# Fitting a helical minibinder to the phosphatase PtpB

The surface this binder covers on PtpB, a low molecular weight protein-tyrosine-phosphatase from Staphylococcaceae, is a patch of loops bordered by helices. It mixes hydrophobic side chains with polar groups and glycine-rich backbone. Every structure here is computed, and every effect on binding is a model's assessment of the interface rather than a measurement.

Target sequence: MRIIFVCTGNTCRSPLAESIAKQYMPDIEIESRGIFAMDGAPVSAHSMDILKSKGYPEPDSAQSLGDGVNEADLILTMTREHQQIIQSMDPDVHNVFTLNEYVGLDGDIADPIGGSKATYEKAFEQIDHAVRLLSKKLENEQ

Starting binder, 73 residues: DVMRRLMRRTVRQMLRYLRRLKDDFPDSREIDRIIRELEDFLRDEDNSLRSFIRLRQRAERTIRRYQDELANR

This is the structural model for those sequences.
């Protein structure tokens, strides 16, 4: 099974989701992408510091969306807008949801870019909660 | 379209943070230049996706650098 997390730049939010998901679901192929990513851009210092402080695996540098999105079993976006953009790029893609919607939560995971460490910690907590629910959801579907 | 809405929202968010940083670094010409470029993006309907990605990258780098500078005070 292959899951791709998507945000805007692949530097703030989806790297958090990637790292957290790898910890909870080590047997699942986990990747992340950004709709407006510049390939090779470093993960945000705040996001990296949070992951390191909590012992999560380090994510790779930013990657653009690319063709690989069509081959994923599940595409989980941080926001509804991300989902809509992917859907408009390829109308035949039916396996794209927001992370929160897929796990039964409301709303979007806001972009912390430019914010304080506390802003990034809030995004981390939202993503960690949603990915923990994702892990339980996928385990039960076995 | 949804992509254009996402680009514009991203620009507005970056402007908010750069304007806050400007309060702490009032003499920074780099912050001034990036603010002006982001404001120009919102005024101009002909901007390409590629130009947006480059602008976003530069703005992110400036924000991160000045946040680090502020944290060292």
């Amino acid at each position: 099974m292959r899951i791709i997390f998507v945000c805007t730049g692949n530097t703030c939010r989806s790297p958090l989701a990637e790292s957290i998901a790898k910890q909870y679901m080590p047997d699942i192929e986990i990747e992340s992408r950004g709709i407006f990513a510049m390939d090779g851009a470093p993960v945000s210092a705040h996001s990296m510091d949070i992951l390191k402080s909590k012992g999560y695996p380090e994510p790779d540098s930013a990657q653009s969306l690319g063709d690989g999105v069509n081959e994923a079993d599940l595409i989980l976006t941080m926001t509804r807008e991300h989902q809509q953009i992917i859907q408009s790029m390829d109308p035949d893609v039916h396996n794209v949801f927001t992370l929160n919607e897929y796990v039964g939560l409301d709303g979007d995971i806001a972009d912390p870019i430019g914010g304080s460490k506390a802003t990034y910690e809030k995004a981390f907590e939202q993503i960690d909660h949603a990915v923990r629910l994702l892990s339980k959801k996928l385990e039960n579907e076995q | 379209d949804v992509m254009r809405r996402l680009m514009r929202r991203t620009v507005r968010q970056m402007l908010r943070y750069l304007r806050r940083l400007k309060d702490d670094f009032p003499d920074s010409r780099e912050i001034d230049r990036i603010i002006r470029e982001l404001e120009d993006f919102l005024r101009d309907e002909d901007n390409s996706l590629r130009s947006f990605i480059r602008l976003r990258q530069r703005a992110e780098r400036t924000i991160r650098r000045y946040q680090d500078e502020l944290a060292n005070r």

Substitutions are always in the binder and are made on the current lead, the best design so far. The starting sequence has no reliably predicted pose.

## 1. Leu6 to Gln and Gln13 to Val

Both residues lie in the first helix, with no assignable contacts yet. Predicted affinity is lower, so the starting sequence stays. The pose remains uncertain, and neither substitution can be singled out.

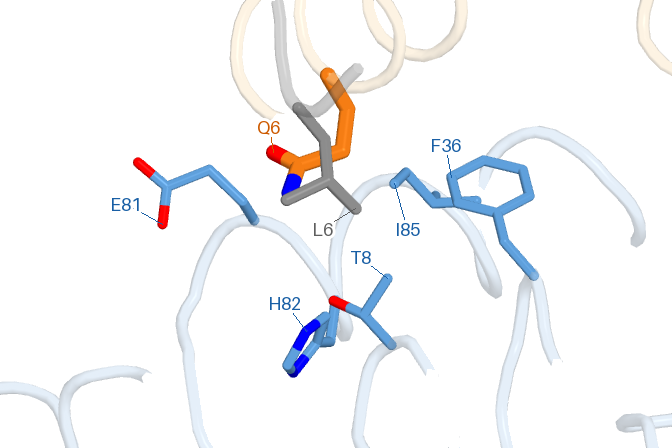
Leu6 to Gln near target Phe36 and Ile85, with the old side chain gray, the new one orange and target residues blue. Dashes in these pictures mark polar contacts in a single prediction; the description keeps to bonds found in a majority of the models.

## 2. Arg64 to Val

Arg64, in the third helix, likewise has no known partner. This design is expected to be a stronger binder and becomes the current lead. A pose now emerges, with Val64 just grazing target Ala45. So light a contact explains little; removing a long, charged side chain may let the helix settle.

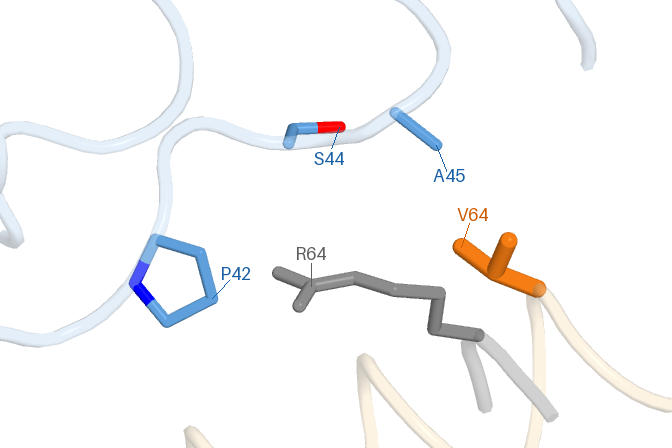
Arg64 to Val beside target Pro42, Ser44 and Ala45.

## 3. Arg56 to Gly and Glu60 to Leu

Both third-helix residues rest against target Ile113, and Glu60 also hydrogen bonds to target Ser44 and Tyr120. Predicted affinity is far lower, with no dependable pose. Leucine cannot make those bonds and glycine tends to loosen helices, so either could be responsible.

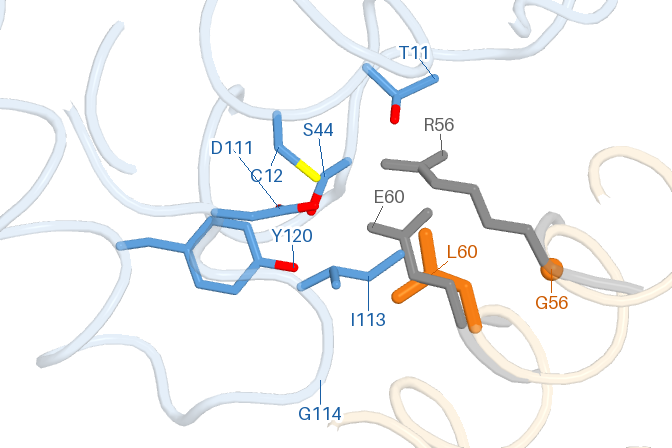
Arg56 to Gly and Glu60 to Leu, laid onto the lead's pose near target Ser44, Ile113 and Tyr120.

## 4. Arg9 to His

Arg9 forms a salt bridge from the first helix to target Glu81. The variant is expected to be a weaker binder, and its placement is uncertain. Shorter and mostly neutral, histidine probably cannot sustain the charge pairing.

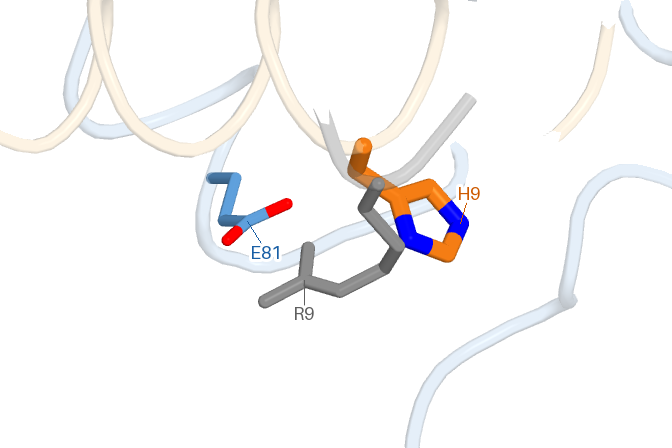
Arg9 to His opposite target Glu81.

## 5. Tyr17 to Ile and Glu60 to Asp

Tyr17, in the first helix, lies over target Gly114 and Gly115, while Glu60 bonds to target Ser44 and Tyr120. Together the substitutions give lower predicted affinity.

Ile17 keeps only Gly114, and Asp60 still touches Ile113 but loses its hydrogen bonds, presumably for lack of reach. Binder Gln13 also loses its bonds to the target backbone, and binder Met14 leaves Ile113. The cost cannot be divided between the substitutions.

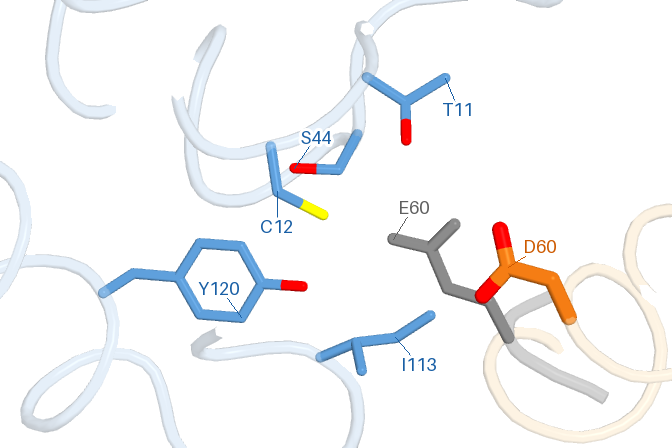
Glu60 to Asp among target Ser44, Ile113 and Tyr120.

## 6. Glu60 to Lys

Here the partner of target Ser44 and Tyr120 changes alone. A much weaker binder is expected, and the model cannot place it reliably. Those target hydroxyls seem to favor an acceptor at glutamate's reach, which lysine, leucine and aspartate all fail to supply.

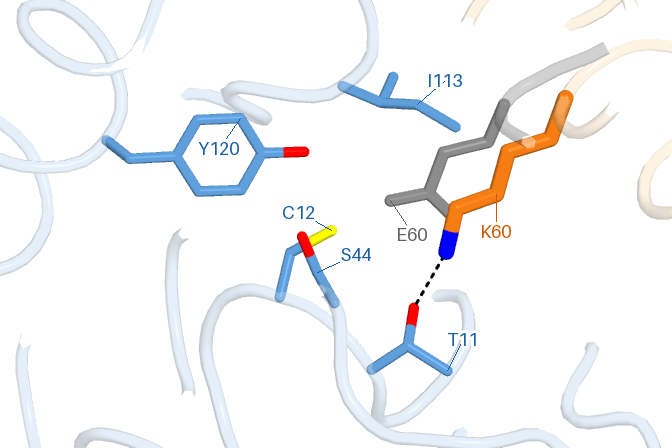
Glu60 to Lys near target Ser44, Ile113 and Tyr120.

## 7. Leu6 to Asp

In the current lead, Leu6 sits against target Phe36. With aspartate, predicted affinity is far lower and the pose becomes uncertain. This short side chain offers the ring little carbon surface and is a poor helix former, either of which may matter.

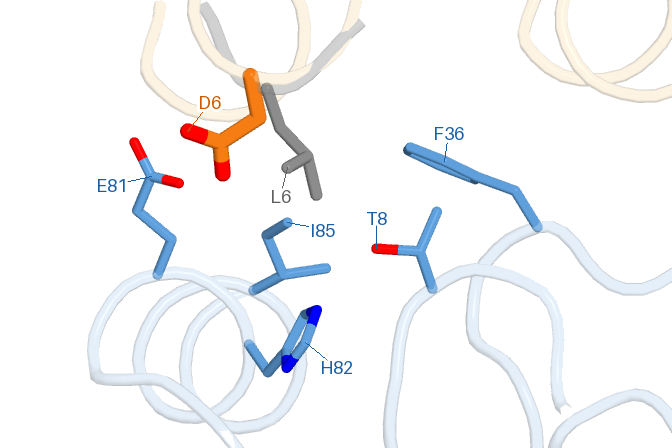
Leu6 to Asp, laid onto the lead's pose near target Thr8, Phe36 and Ile85.

## 8. Gln13 to Met

Binder Gln13 hydrogen bonds to the backbone of target Asp111 and Ile113. The design is expected to be a weaker binder and has no settled pose. Methionine is similar in length but lacks the amide, suggesting that this loop needs a polar partner.

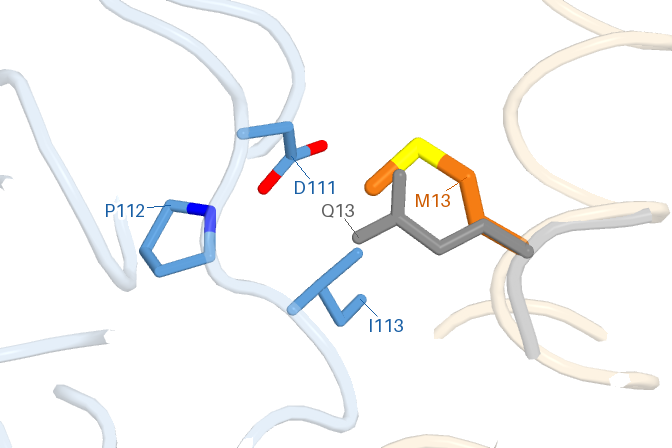
Gln13 to Met beside target Asp111, Pro112 and Ile113.

## 9. Arg56 to Pro

Arg56 leans on target Ile113 from within the third helix. Predicted affinity comes out lower, without a trustworthy pose. Proline probably both gives up that packing and disturbs the helix.

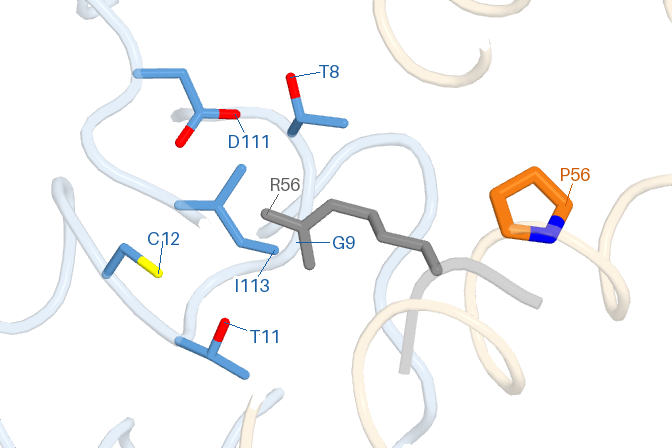
Arg56 to Pro near target Thr11, Asp111 and Ile113.

## 10. Leu6 to Asn

The leucine against target Phe36 now becomes a small, neutral amide. A weaker binder is expected, again with uncertain placement. Since asparagine and aspartate both fare poorly, shortness may be a problem regardless of charge.

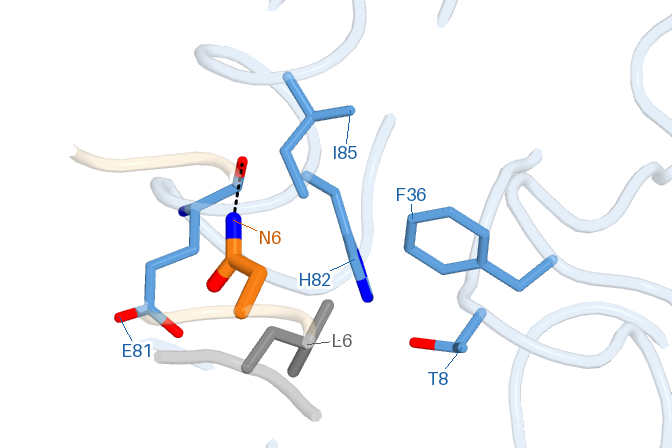
Leu6 to Asn near target Thr8, Phe36 and Ile85.

## 11. Met3 to Trp and Arg56 to Ser

Met3, early in the first helix, contacts target Phe36 and Ile85, and Arg56 contacts target Ile113. The pair leaves predicted affinity lower.

Trp3 keeps its partners and adds target Ile35 and Met89, but Ser56 makes no lasting contact and binder Gln57 slips off target Met38. Losses on the third helix may outweigh the extra packing, though tryptophan is not tested alone.

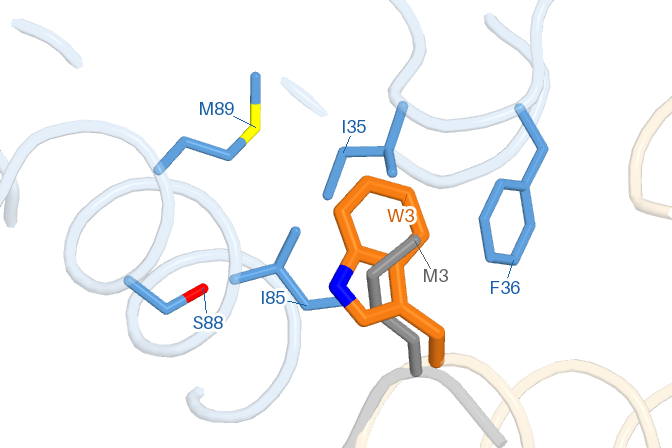
Met3 to Trp among target Ile35, Phe36, Ile85 and Met89.

## 12. Arg16 to Phe

Arg16, in the first helix, has no persistent contact with the target. This design is expected to be a much stronger binder and takes over as the current lead. Phe16 has no persistent contact either, so the interface does not explain the gain. An effect on the binder's own fold is one possibility.

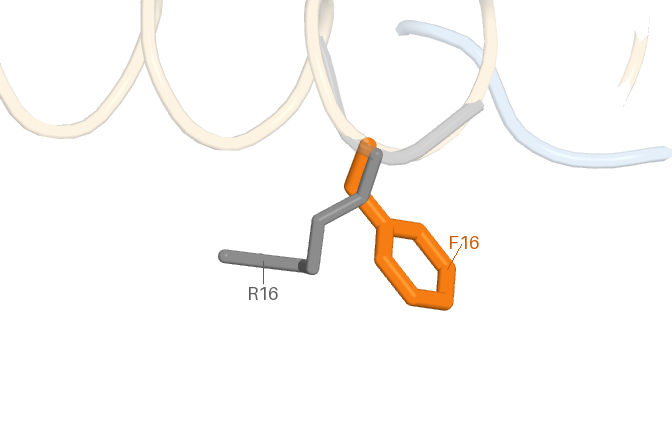
Arg16 to Phe, with no target residue close enough to draw.

## 13. Leu6 to Lys

Leu6 still rests on target Phe36 in the new lead. Lysine brings far lower predicted affinity and no reliable pose. Length alone is evidently insufficient, and a positive charge may suit this spot poorly.

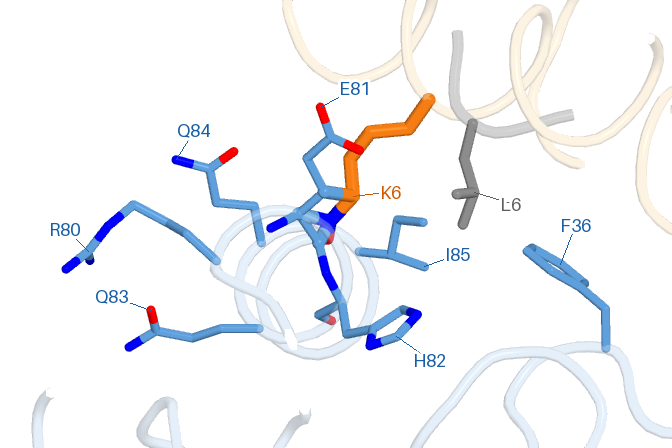
Leu6 to Lys near target Phe36, Glu81 and Ile85.

## 14. Gln67 to Thr

Late in the third helix, Gln67 hydrogen bonds to target His46 and the backbone of target Gly114 and Gly115. The result is expected to be a much weaker binder.

Thr67 only brushes the glycines, probably too short to bridge them to His46. Binder Arg56, Glu60 and Ile63 gain contacts with target Thr8, Thr11 and Ile113, respectively. However, binder Gln13 loses its backbone bonds and Val2 leaves target Glu81, suggesting that the whole binder shifts.

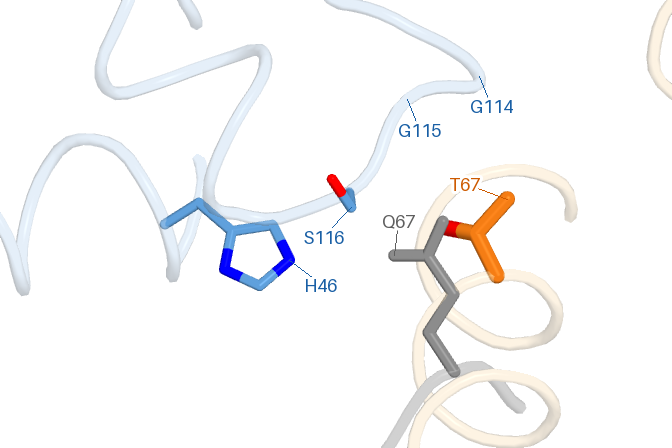
Gln67 to Thr near target His46, Gly114 and Gly115.

## 15. Leu6 to Glu and Tyr17 to His

Leu6 contacts target Phe36, and Tyr17 covers target Gly114 and Gly115. Predicted affinity is higher, and both substitutions are carried forward.

Glu6 keeps Phe36, adds target Ile85 and hydrogen bonds to target Thr8, despite nearing the like charge of target Asp111. His17 still covers both glycines and gains a bond to the Gly114 backbone. Binder Arg9 moves its salt bridge from target Glu81 to Asp111, approaching the positive target Arg13.

Glutamate may combine packing with an acceptor that reaches farther than those of aspartate or asparagine. Yet similarly sized glutamine fared poorly when paired with Val13, and the gain here cannot be assigned to either substitution alone.

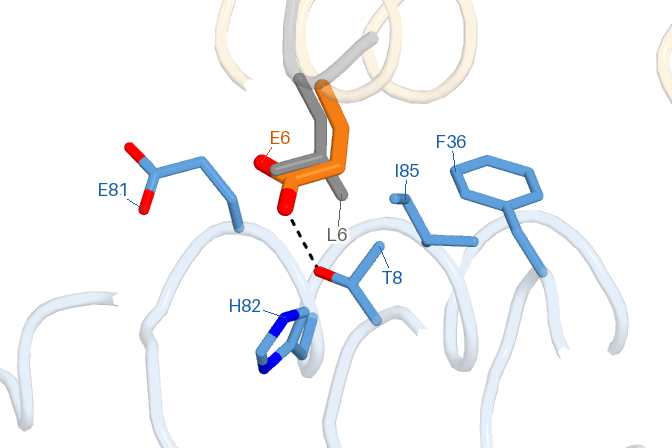
Leu6 to Glu among target Thr8, Phe36 and Ile85.

## 16. Leu49 to Ser

Leu49 meets target Phe36 from the third helix. The serine design is expected to be a stronger binder and becomes the current lead. Ser49 still touches the ring, and binder Phe52 now reaches target Thr8. The smaller side chain may let this end of the helix sit closer.

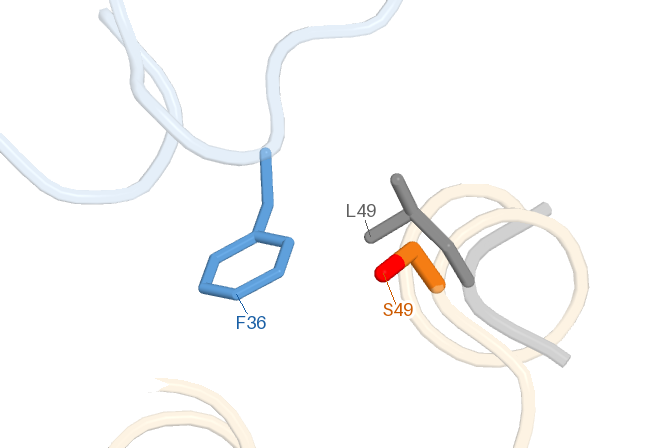
Leu49 to Ser beside target Phe36.

## 17. Gln67 to Leu

Gln67 still links target His46 to the glycine backbone. Predicted affinity is far lower with leucine, and the pose is no longer dependable. Taken with threonine, this suggests that the position needs both reach and hydrogen bonding.

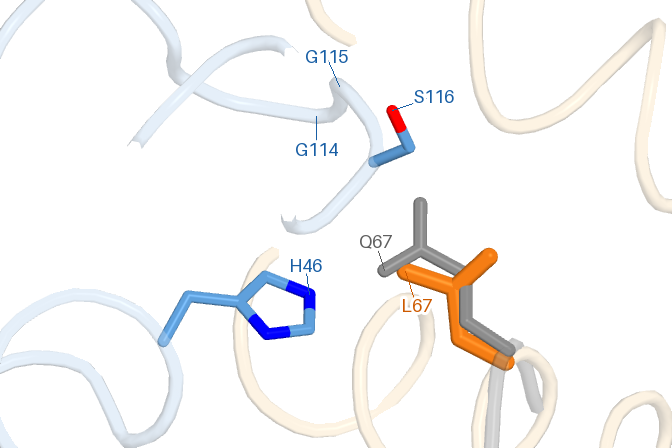
Gln67 to Leu, laid onto the lead's pose near target His46, Gly114 and Gly115.

## 18. Gln57 to His

Gln57, in the third helix, lies against target Met38. Predicted affinity is essentially unchanged, and glutamine stays. His57 keeps the contact, suggesting some tolerance here. Elsewhere, binder His17, Glu60 and Val64 lose contacts with target Gly115, Ser44 and His46, respectively, at no evident cost.

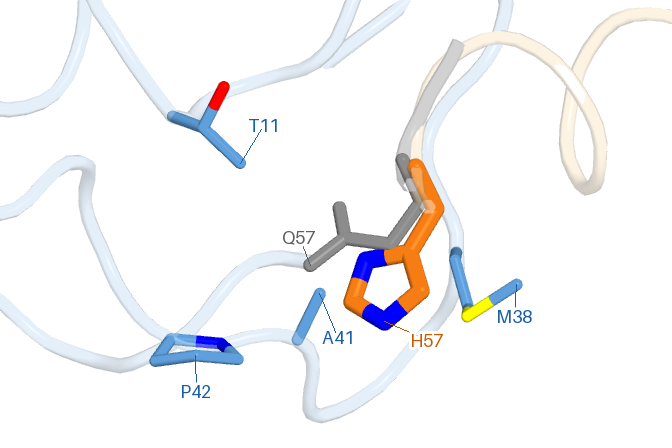
Gln57 to His near target Met38, Ala41 and Pro42.

## What this target wants from a binder

The best is design 16, which carries Leu6 to Glu, Arg16 to Phe, Tyr17 to His, Leu49 to Ser and Arg64 to Val. It has a confidently modelled interface and is expected to be a much stronger binder than the start.

Final binder: DVMRREMRRTVRQMLFHLRRLKDDFPDSREIDRIIRELEDFLRDEDNSSRSFIRLRQRAERTIVRYQDELANR

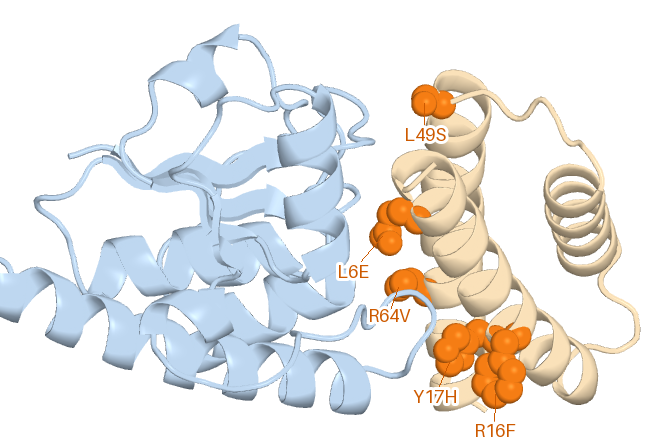
The final complex, target pale blue and binder pale orange, with side chains that differ from the start as orange spheres.

The predictions favor polar side chains of the right length around the target loop from Asp111 to Gly115. Binder Gln13 and Gln67 bond to its backbone, Arg9 pairs with Asp111, and Glu60 reaches the neighboring target Ser44 and Tyr120. Binder Thr10, Met14 and Arg56 help enclose Ile113, with Arg56 also bonding to target Thr11.

The other anchor is target Phe36, surrounded by binder Met3, Glu6, Met7, Ser49, Phe52 and Ile53. Here the predictions favor hydrophobic packing, with a small residue at binder position 49. They also favor Val64, the noncontacting Phe16, and Glu6 and His17 as a pair.

The substitutions they disfavor are those that shorten or remove the hydrogen-bonding groups at binder positions 13, 60 and 67, replace the arginines at 9 or 56, or put aspartate, asparagine or lysine at 6.